# Nanobody variants against a Geodermatophilus STAS domain-containing protein

Target, the STAS domain-containing protein from Geodermatophilus: MSQGTADTTTSGDPWTGADTRPQAPSFTATLDQVHGVVRTRGHLDALAADLLSGSIVALQRQGHRELTVQLRPLATIDADARRLLTDLAGRLAVDGVRLTFE

Starting nanobody, numbered sequentially along the chain: EVQLVESGGGLVQPGGSLRLSCAASGFDFDLFPMYWVRQAPGKGLEWVATILAFTGKTYYVDSVKGRFTISRDNAKKSLYLQMNSLRAEDTAVYYCARTSLSFDVDPDGRPAFAYRGQGTLVTVSS

Computed backbone of the complex, before any changes:
């Protein structure tokens, strides 16, 4: 019982070949490191927001002073994900980096 | 270049403990959620544990809850897995892993892409 299904909602196996039939992702992020843009699509939950925050700060550390996150088309965003990203935008602004969400 | 080097594996009796370490280099360790995954002989990869970068939240596969603890030290760029009450079914090669900067998250909340090291073997045997 609990094989893949008991842990798929809170814990899964990112590399299991037996369980990797192609499925549409729940969230995608594609970095454009030349222009300081992250193009996103899908549902933004706490894990996705933590990953996205890392990608944003990576672009900042590459020297971008203006960063854009394209959220469209965005299906939903969880409250804790919104708080994480809002807090990040505030911290970047203190460092002179403008983060814009479109 | 991203490098992840696992260590701390070995032979241990059932009920014993091991602490795995992962040394990370070539990337900003503090920005990424980190993962432990394992591969038992003749089987596919199984996700074991996750620790988030910004919130510090941890997640575990049910079979290890209460026995394993994932942790990280951002200053040392190191990831750890404390494994207690080990069982024969924990025998596997253990890998630490991270995602790419461009990433997908599948419907059950797992990233689709990752970097991993060469692994460290844990054998739990009488």
């Amino acid at each position: 019982m609990s094989q893949g299904t008991a842990d798929t909602t809170t814990s899964g196996d990112p590399w299991t070949g037996a369980d990797t039939r192609p499925q549409a992702p729940s969230f995608t992020a594609t970095l454009d490191q030349v222009h300081g843009v992250v193009r996103t699509r899908g549902h933004l939950d706490a894990l996705a927001a933590d990953l996205l925050s890392g990608s944003i700060v990576a672009l900042q550390r590459q020297g971008h002073r203006e960063l854009t996150v394209q959220l469209r088309p965005l299906a939903t965003i969880d409250a804790d994900a919104r708080r994480l990203l809002t807090d990040l935008a505030g911290r970047l602004a203190v460092d002179g980096v403008r983060l814009t969400f479109e | 270049e991203v490098q992840l080097v696992e260590s701390g594996g070995g032979l241990v009796q059932p009920g014993g403990s091991l602490r795995l370490s992962c040394a990370a280099s070539g990337f900003d360790f503090d920005l990424f959620p980190m993962y432990w995954v394992r591969q038992a002989p003749g089987k596919g990869l199984e996700w074991v544990a996750t620790i988030l970068a910004f919130t510090g939240k941890t997640y575990y596969v049910d079979s290890v809850k209460g026995r394993f603890t994932i942790s990280r030290d951002n200053a040392k760029k190191s990831l750890y897995l404390q494994m207690n009450s080990l069982r024969a079914e924990d025998t596997a090669v253990y890998y630490c892993a991270r995602t790419s900067l461009s990433f997908d998250v599948d419907p059950d909340g797992r990233p689709a892409f990752a970097y991993r090291g060469q692994g460290t073997l844990v054998t739990v045997s009488s």

All structures and binding outcomes here were computed, not measured.

## Serine in place of Asp28

This CDR1 mutant ranked level with the starting design, which remained the baseline. Asp28 had formed a salt bridge with target Arg61, whereas serine only grazed it. The bridge appeared dispensable, although a shifted pose also rearranged other contacts.

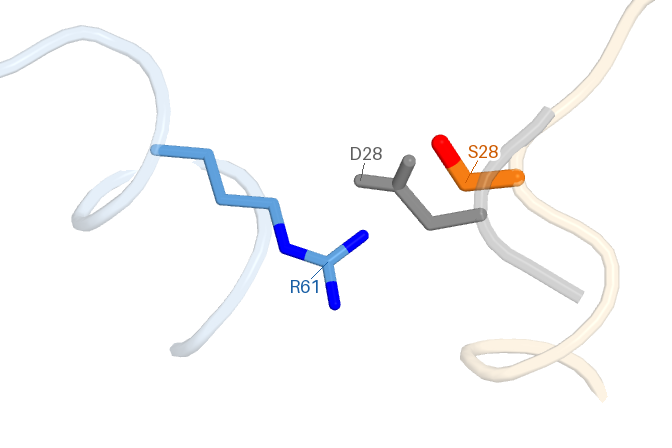
Serine (orange) in place of Asp28 (gray), with target Arg61 (blue). In every panel, a dashed line is a polar contact in that particular model; the description keeps to bonds found in a majority of the models.

## Isoleucine in place of Leu52

This CDR2 replacement was predicted to destabilize the complex severely. Both side chains lay against target Asp50, but the binder moved, losing backbone hydrogen bonds from Thr55 to target Asp50 and from Leu101 to target Ser55, along with Thr99's packing against target Leu51. Branching closer to the backbone may have fitted this site poorly.

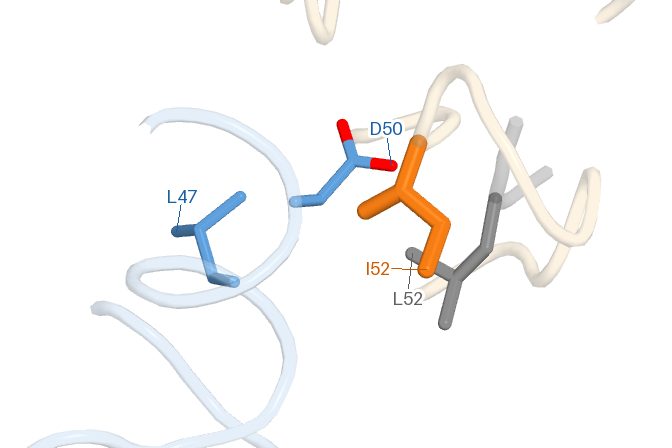
Isoleucine in place of Leu52, with target Leu47 and Asp50.

## Leucine in place of Asp28

The mutant ranked lower than the baseline. It gave up the salt bridge to target Arg61 and the binder's Thr55 and Thr99 contacts, but so had the tolerated serine mutant. The additional loss of Leu101's hydrogen bond to target Ser55 may have made the difference.

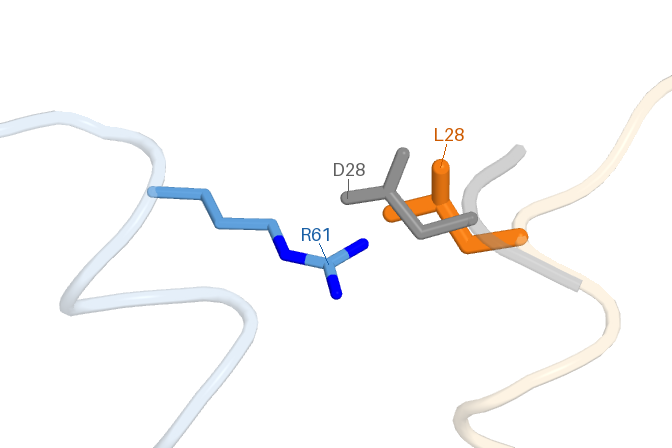
Leucine in place of Asp28, with target Arg61.

## Isoleucine in place of Val105

Predicted to stabilize the complex, this CDR3 replacement entered the baseline. Isoleucine kept valine's backbone hydrogen bonds to target strand residues Ser26 and Phe27, and extended its packing from Phe27 to the target's helical Leu47, Ala48 and Leu51. The extra carbon probably filled hydrophobic space between strand and helix.

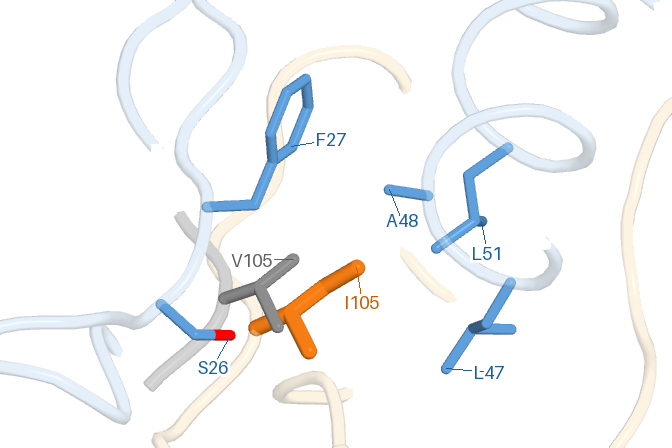
Isoleucine in place of Val105, with target Ser26, Phe27, Leu47, Ala48 and Leu51.

## Valine in place of Thr99

Valine at this CDR3 position ranked lower. Like threonine, it rested against target Leu51, and although the pose shifted, the contacts did not explain the cost of exchanging a hydroxyl for a methyl.

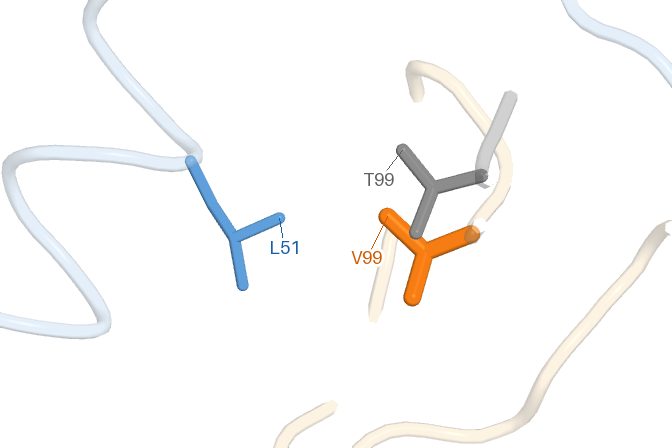
Valine in place of Thr99, with target Leu51.

## Threonine in place of Tyr59

The ranking hardly moved, and tyrosine stayed. Neither residue engaged the target consistently from this CDR2 position, suggesting that the ring contributed little to the interface.

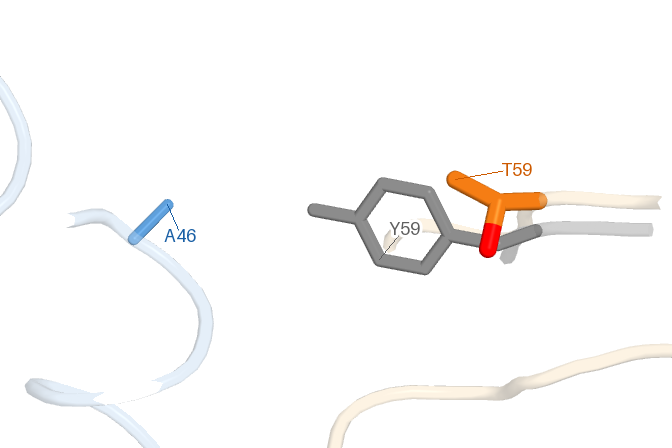
Threonine in place of Tyr59, with target Ala46.

## Isoleucine in place of Leu52, alongside Ile105

On the Ile105 baseline, this replacement was predicted to destabilize the complex, though less severely than before. Packing against target Leu47 and Asp50 survived, but binder Asp30, Leu31 and Phe54 lost contact with target Arg61, Ala58 and Val57, respectively. Again, the damage seemed to arise away from the replaced residue.

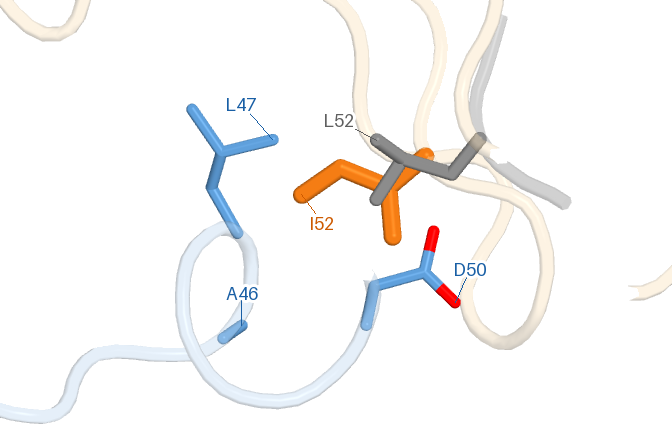
Isoleucine in place of Leu52, with target Ala46, Leu47 and Asp50.

## Leucine in place of Ala114

This CDR3 mutant ranked about the same and was not kept. Neither side chain had a lasting target contact. In the altered pose, binder Arg110 met target Trp15, while Ile105 stopped packing against target Phe27.

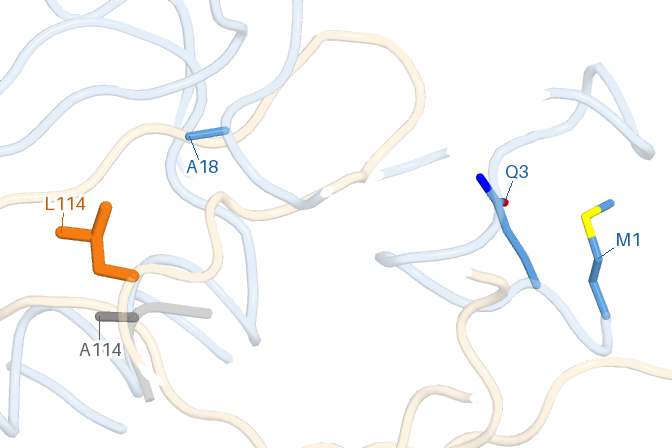
Leucine in place of Ala114, with target Met1, Gln3 and Ala18.

## Histidine in place of Asp106

Predicted stability was essentially unchanged, so the baseline stood. Asp106's backbone hydrogen bond to target Ser26 gave way to glancing contacts, and binder Asp104 left target Thr28. New backbone hydrogen bonds from framework Gly44 and Leu45 to target Thr16 may have compensated.

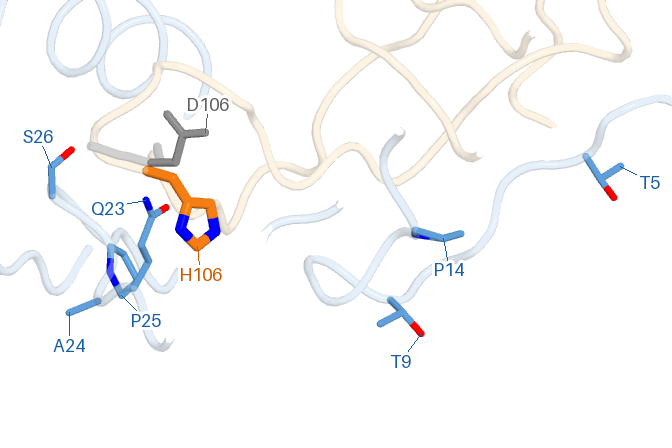
Histidine in place of Asp106, with target residues including Gln23, Pro25 and Ser26.

## Valine in place of Tyr59

Valine ranked on a par with tyrosine and was not carried forward. Like threonine, it found no steady partner on the target, consistent with a position outside the interface.

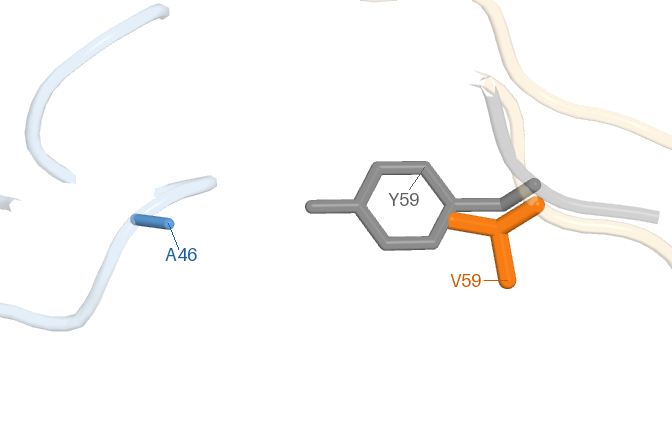
Valine in place of Tyr59, with target Ala46.

## Proline in place of Leu101, valine of Ile105, asparagine of Asp106 and glycine of Arg110

Together, these CDR3 replacements ranked far lower. Leu101 had packed against target Leu31 and Ala58 and hydrogen-bonded through its backbone to Ser55; proline, rigid and lacking an amide hydrogen, made only faint contact. Val105 fell short of target Leu47 and Leu51, Asn106 lost the bond to target Ser26, and position 110 remained unengaged. The losses plausibly added up, but no single replacement could be blamed.

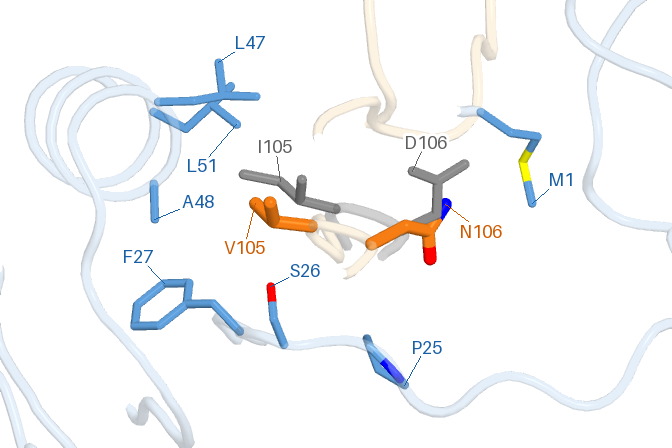
Valine in place of Ile105 and asparagine in place of Asp106, with target residues including Ser26, Phe27, Leu47 and Leu51.

## Glutamine in place of Asp30, tyrosine of Leu52, leucine of Ala53 and lysine of Phe103

This combination was predicted to destabilize the complex greatly. The mutant could not be placed reliably, leaving its contacts unknown. Binder Phe103 had sat among target Phe27, Ala29, Leu51 and Leu52, a nonpolar pocket probably unsuited to charged lysine, though the other replacements may also have mattered.

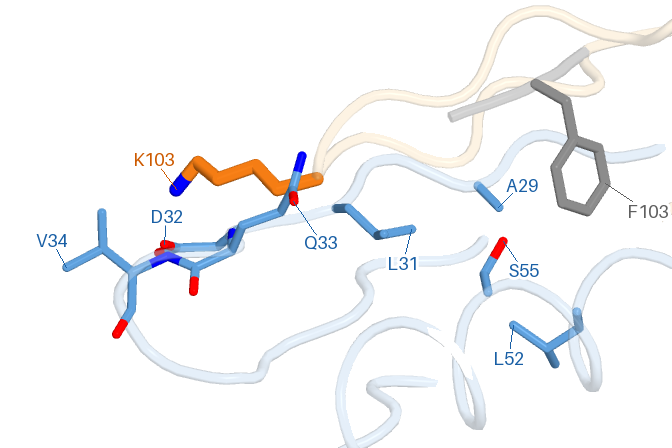
Lysine in place of Phe103, overlaid on the baseline pose, with target residues including Ala29, Leu31, Leu52 and Ser55.

## Leucine in place of Phe113

This CDR3 mutant ranked higher and became the baseline. Both the aromatic ring and the smaller leucine lay against target Trp15, so the contacts left the gain unexplained.

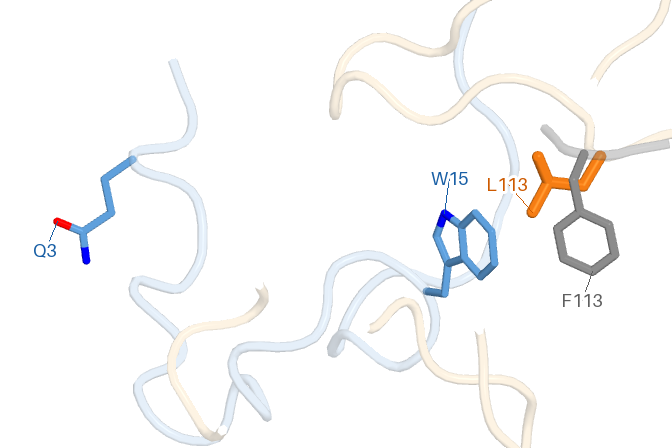
Leucine in place of Phe113, with target Gln3 and Trp15.

## Isoleucine in place of Leu31, proline of Tyr35, and glutamate of Asp104 and Asp108

The set was predicted to stabilize the complex, and all four replacements joined the baseline. Binder Ile31 kept leucine's packing against target Gly54, Val57 and Ala58, but not Arg61. Glu104 retained target Thr28 but not Pro25. Tyr35 had only brushed target Leu47, and neither Pro35 nor Glu108 held a contact.

Elsewhere, binder Pro33 gained packing against target Leu47, while binder Leu45 and Leu113 left target Trp15. A better fit of CDR1 against the helix may have helped, but no replacement was tested alone.

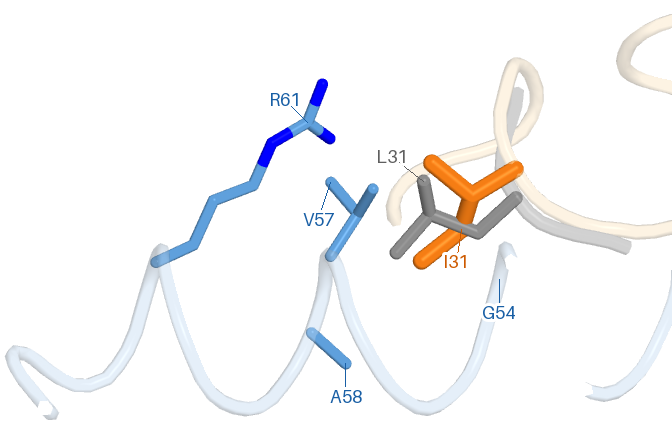
Isoleucine in place of Leu31, with target Gly54, Val57, Ala58 and Arg61.

## Tyrosine in place of Asp28, threonine of Ile31, asparagine of Ala53 and valine of Leu101

This mutant ranked far below the baseline. Tyr28 traded the salt bridge to target Arg61 for packing, and Asn53 preserved the backbone hydrogen bond to target Asp50. Thr31 lost target Gly54 and Ala58, and Val101 also lost Ala58. Reduced hydrophobic coverage of the helix was a plausible cause, though the individual effects could not be separated.

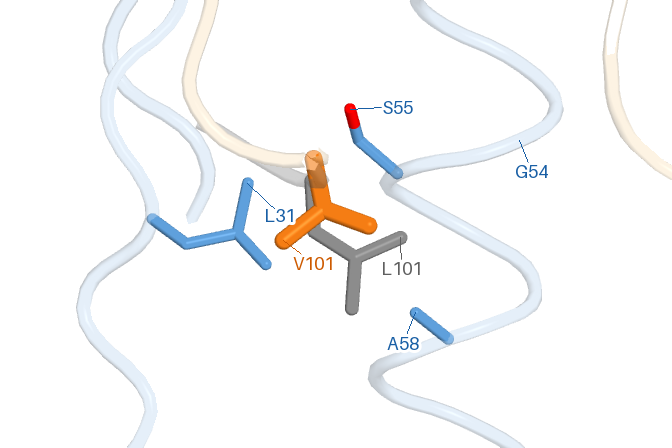
Valine in place of Leu101, with target Leu31, Gly54, Ser55 and Ala58.

## Leucine in place of Phe54

Leucine at this CDR2 position was predicted to destabilize the complex. It kept the backbone hydrogen bond to target Asp50 and the contact with Leu84, but lost packing along target Asp50, Ser53, Gly54 and Val57. The broad, flat ring probably covered this glycine-containing helix face better.

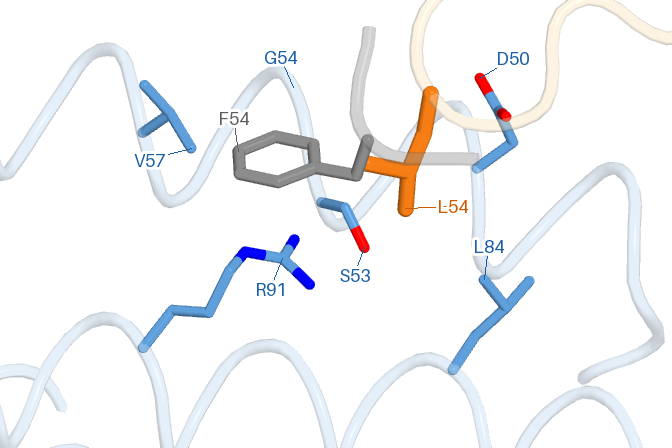
Leucine in place of Phe54, with target Asp50, Ser53, Gly54, Val57, Leu84 and Arg91.

## The design with Ile31, Pro35, Glu104, Ile105, Glu108 and Leu113

The best design overall carried these six replacements, ranked far higher than the start and had a confidently predicted interface.

Final sequence: EVQLVESGGGLVQPGGSLRLSCAASGFDFDIFPMPWVRQAPGKGLEWVATILAFTGKTYYVDSVKGRFTISRDNAKKSLYLQMNSLRAEDTAVYYCARTSLSFEIDPEGRPALAYRGQGTLVTVSS

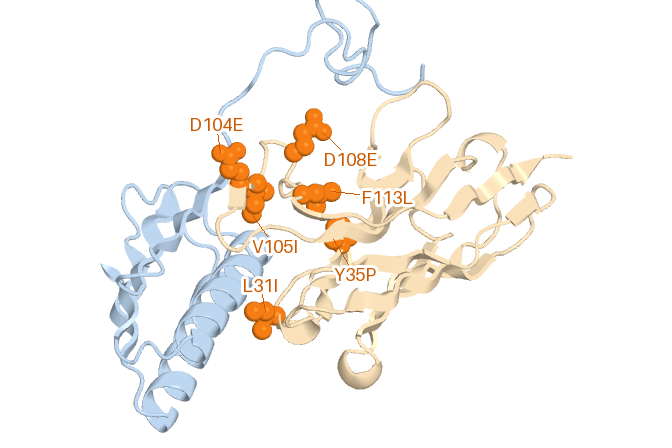
The final complex, with the target pale blue, the binder pale orange and side chains that differ from the start as orange spheres.

## What the predictions favored against this target

The predictions favored a CDR3 that paired its backbone with the target strand at Ser26, Phe27 and Ala29 while setting large hydrophobic side chains between strand and helix. Binder Leu101, Phe103 and Ile105 filled that role. Only the preference for isoleucine over valine at 105 was isolated; proline or valine at 101 and lysine at 103 appeared within combinations that ranked far lower.

Along the target helix, the favored binder had an aromatic ring at 54, leucine at 52, threonine at 99 and, less certainly, a bulky aliphatic residue at 31. The backbone of binder residues 53 to 55 hydrogen-bonded to target Asp50. Binder Asp28 and Asp30 paired with target Arg61, although serine served about as well at 28. Binder positions 59, 106 and 114 tolerated the single replacements tried, and leucine was preferred to phenylalanine at 113.

The predictions argued against isoleucine at binder position 52, leucine at 28 or 54, valine at 99, and combinations that shrank the hydrophobic contacts or put a charge among them.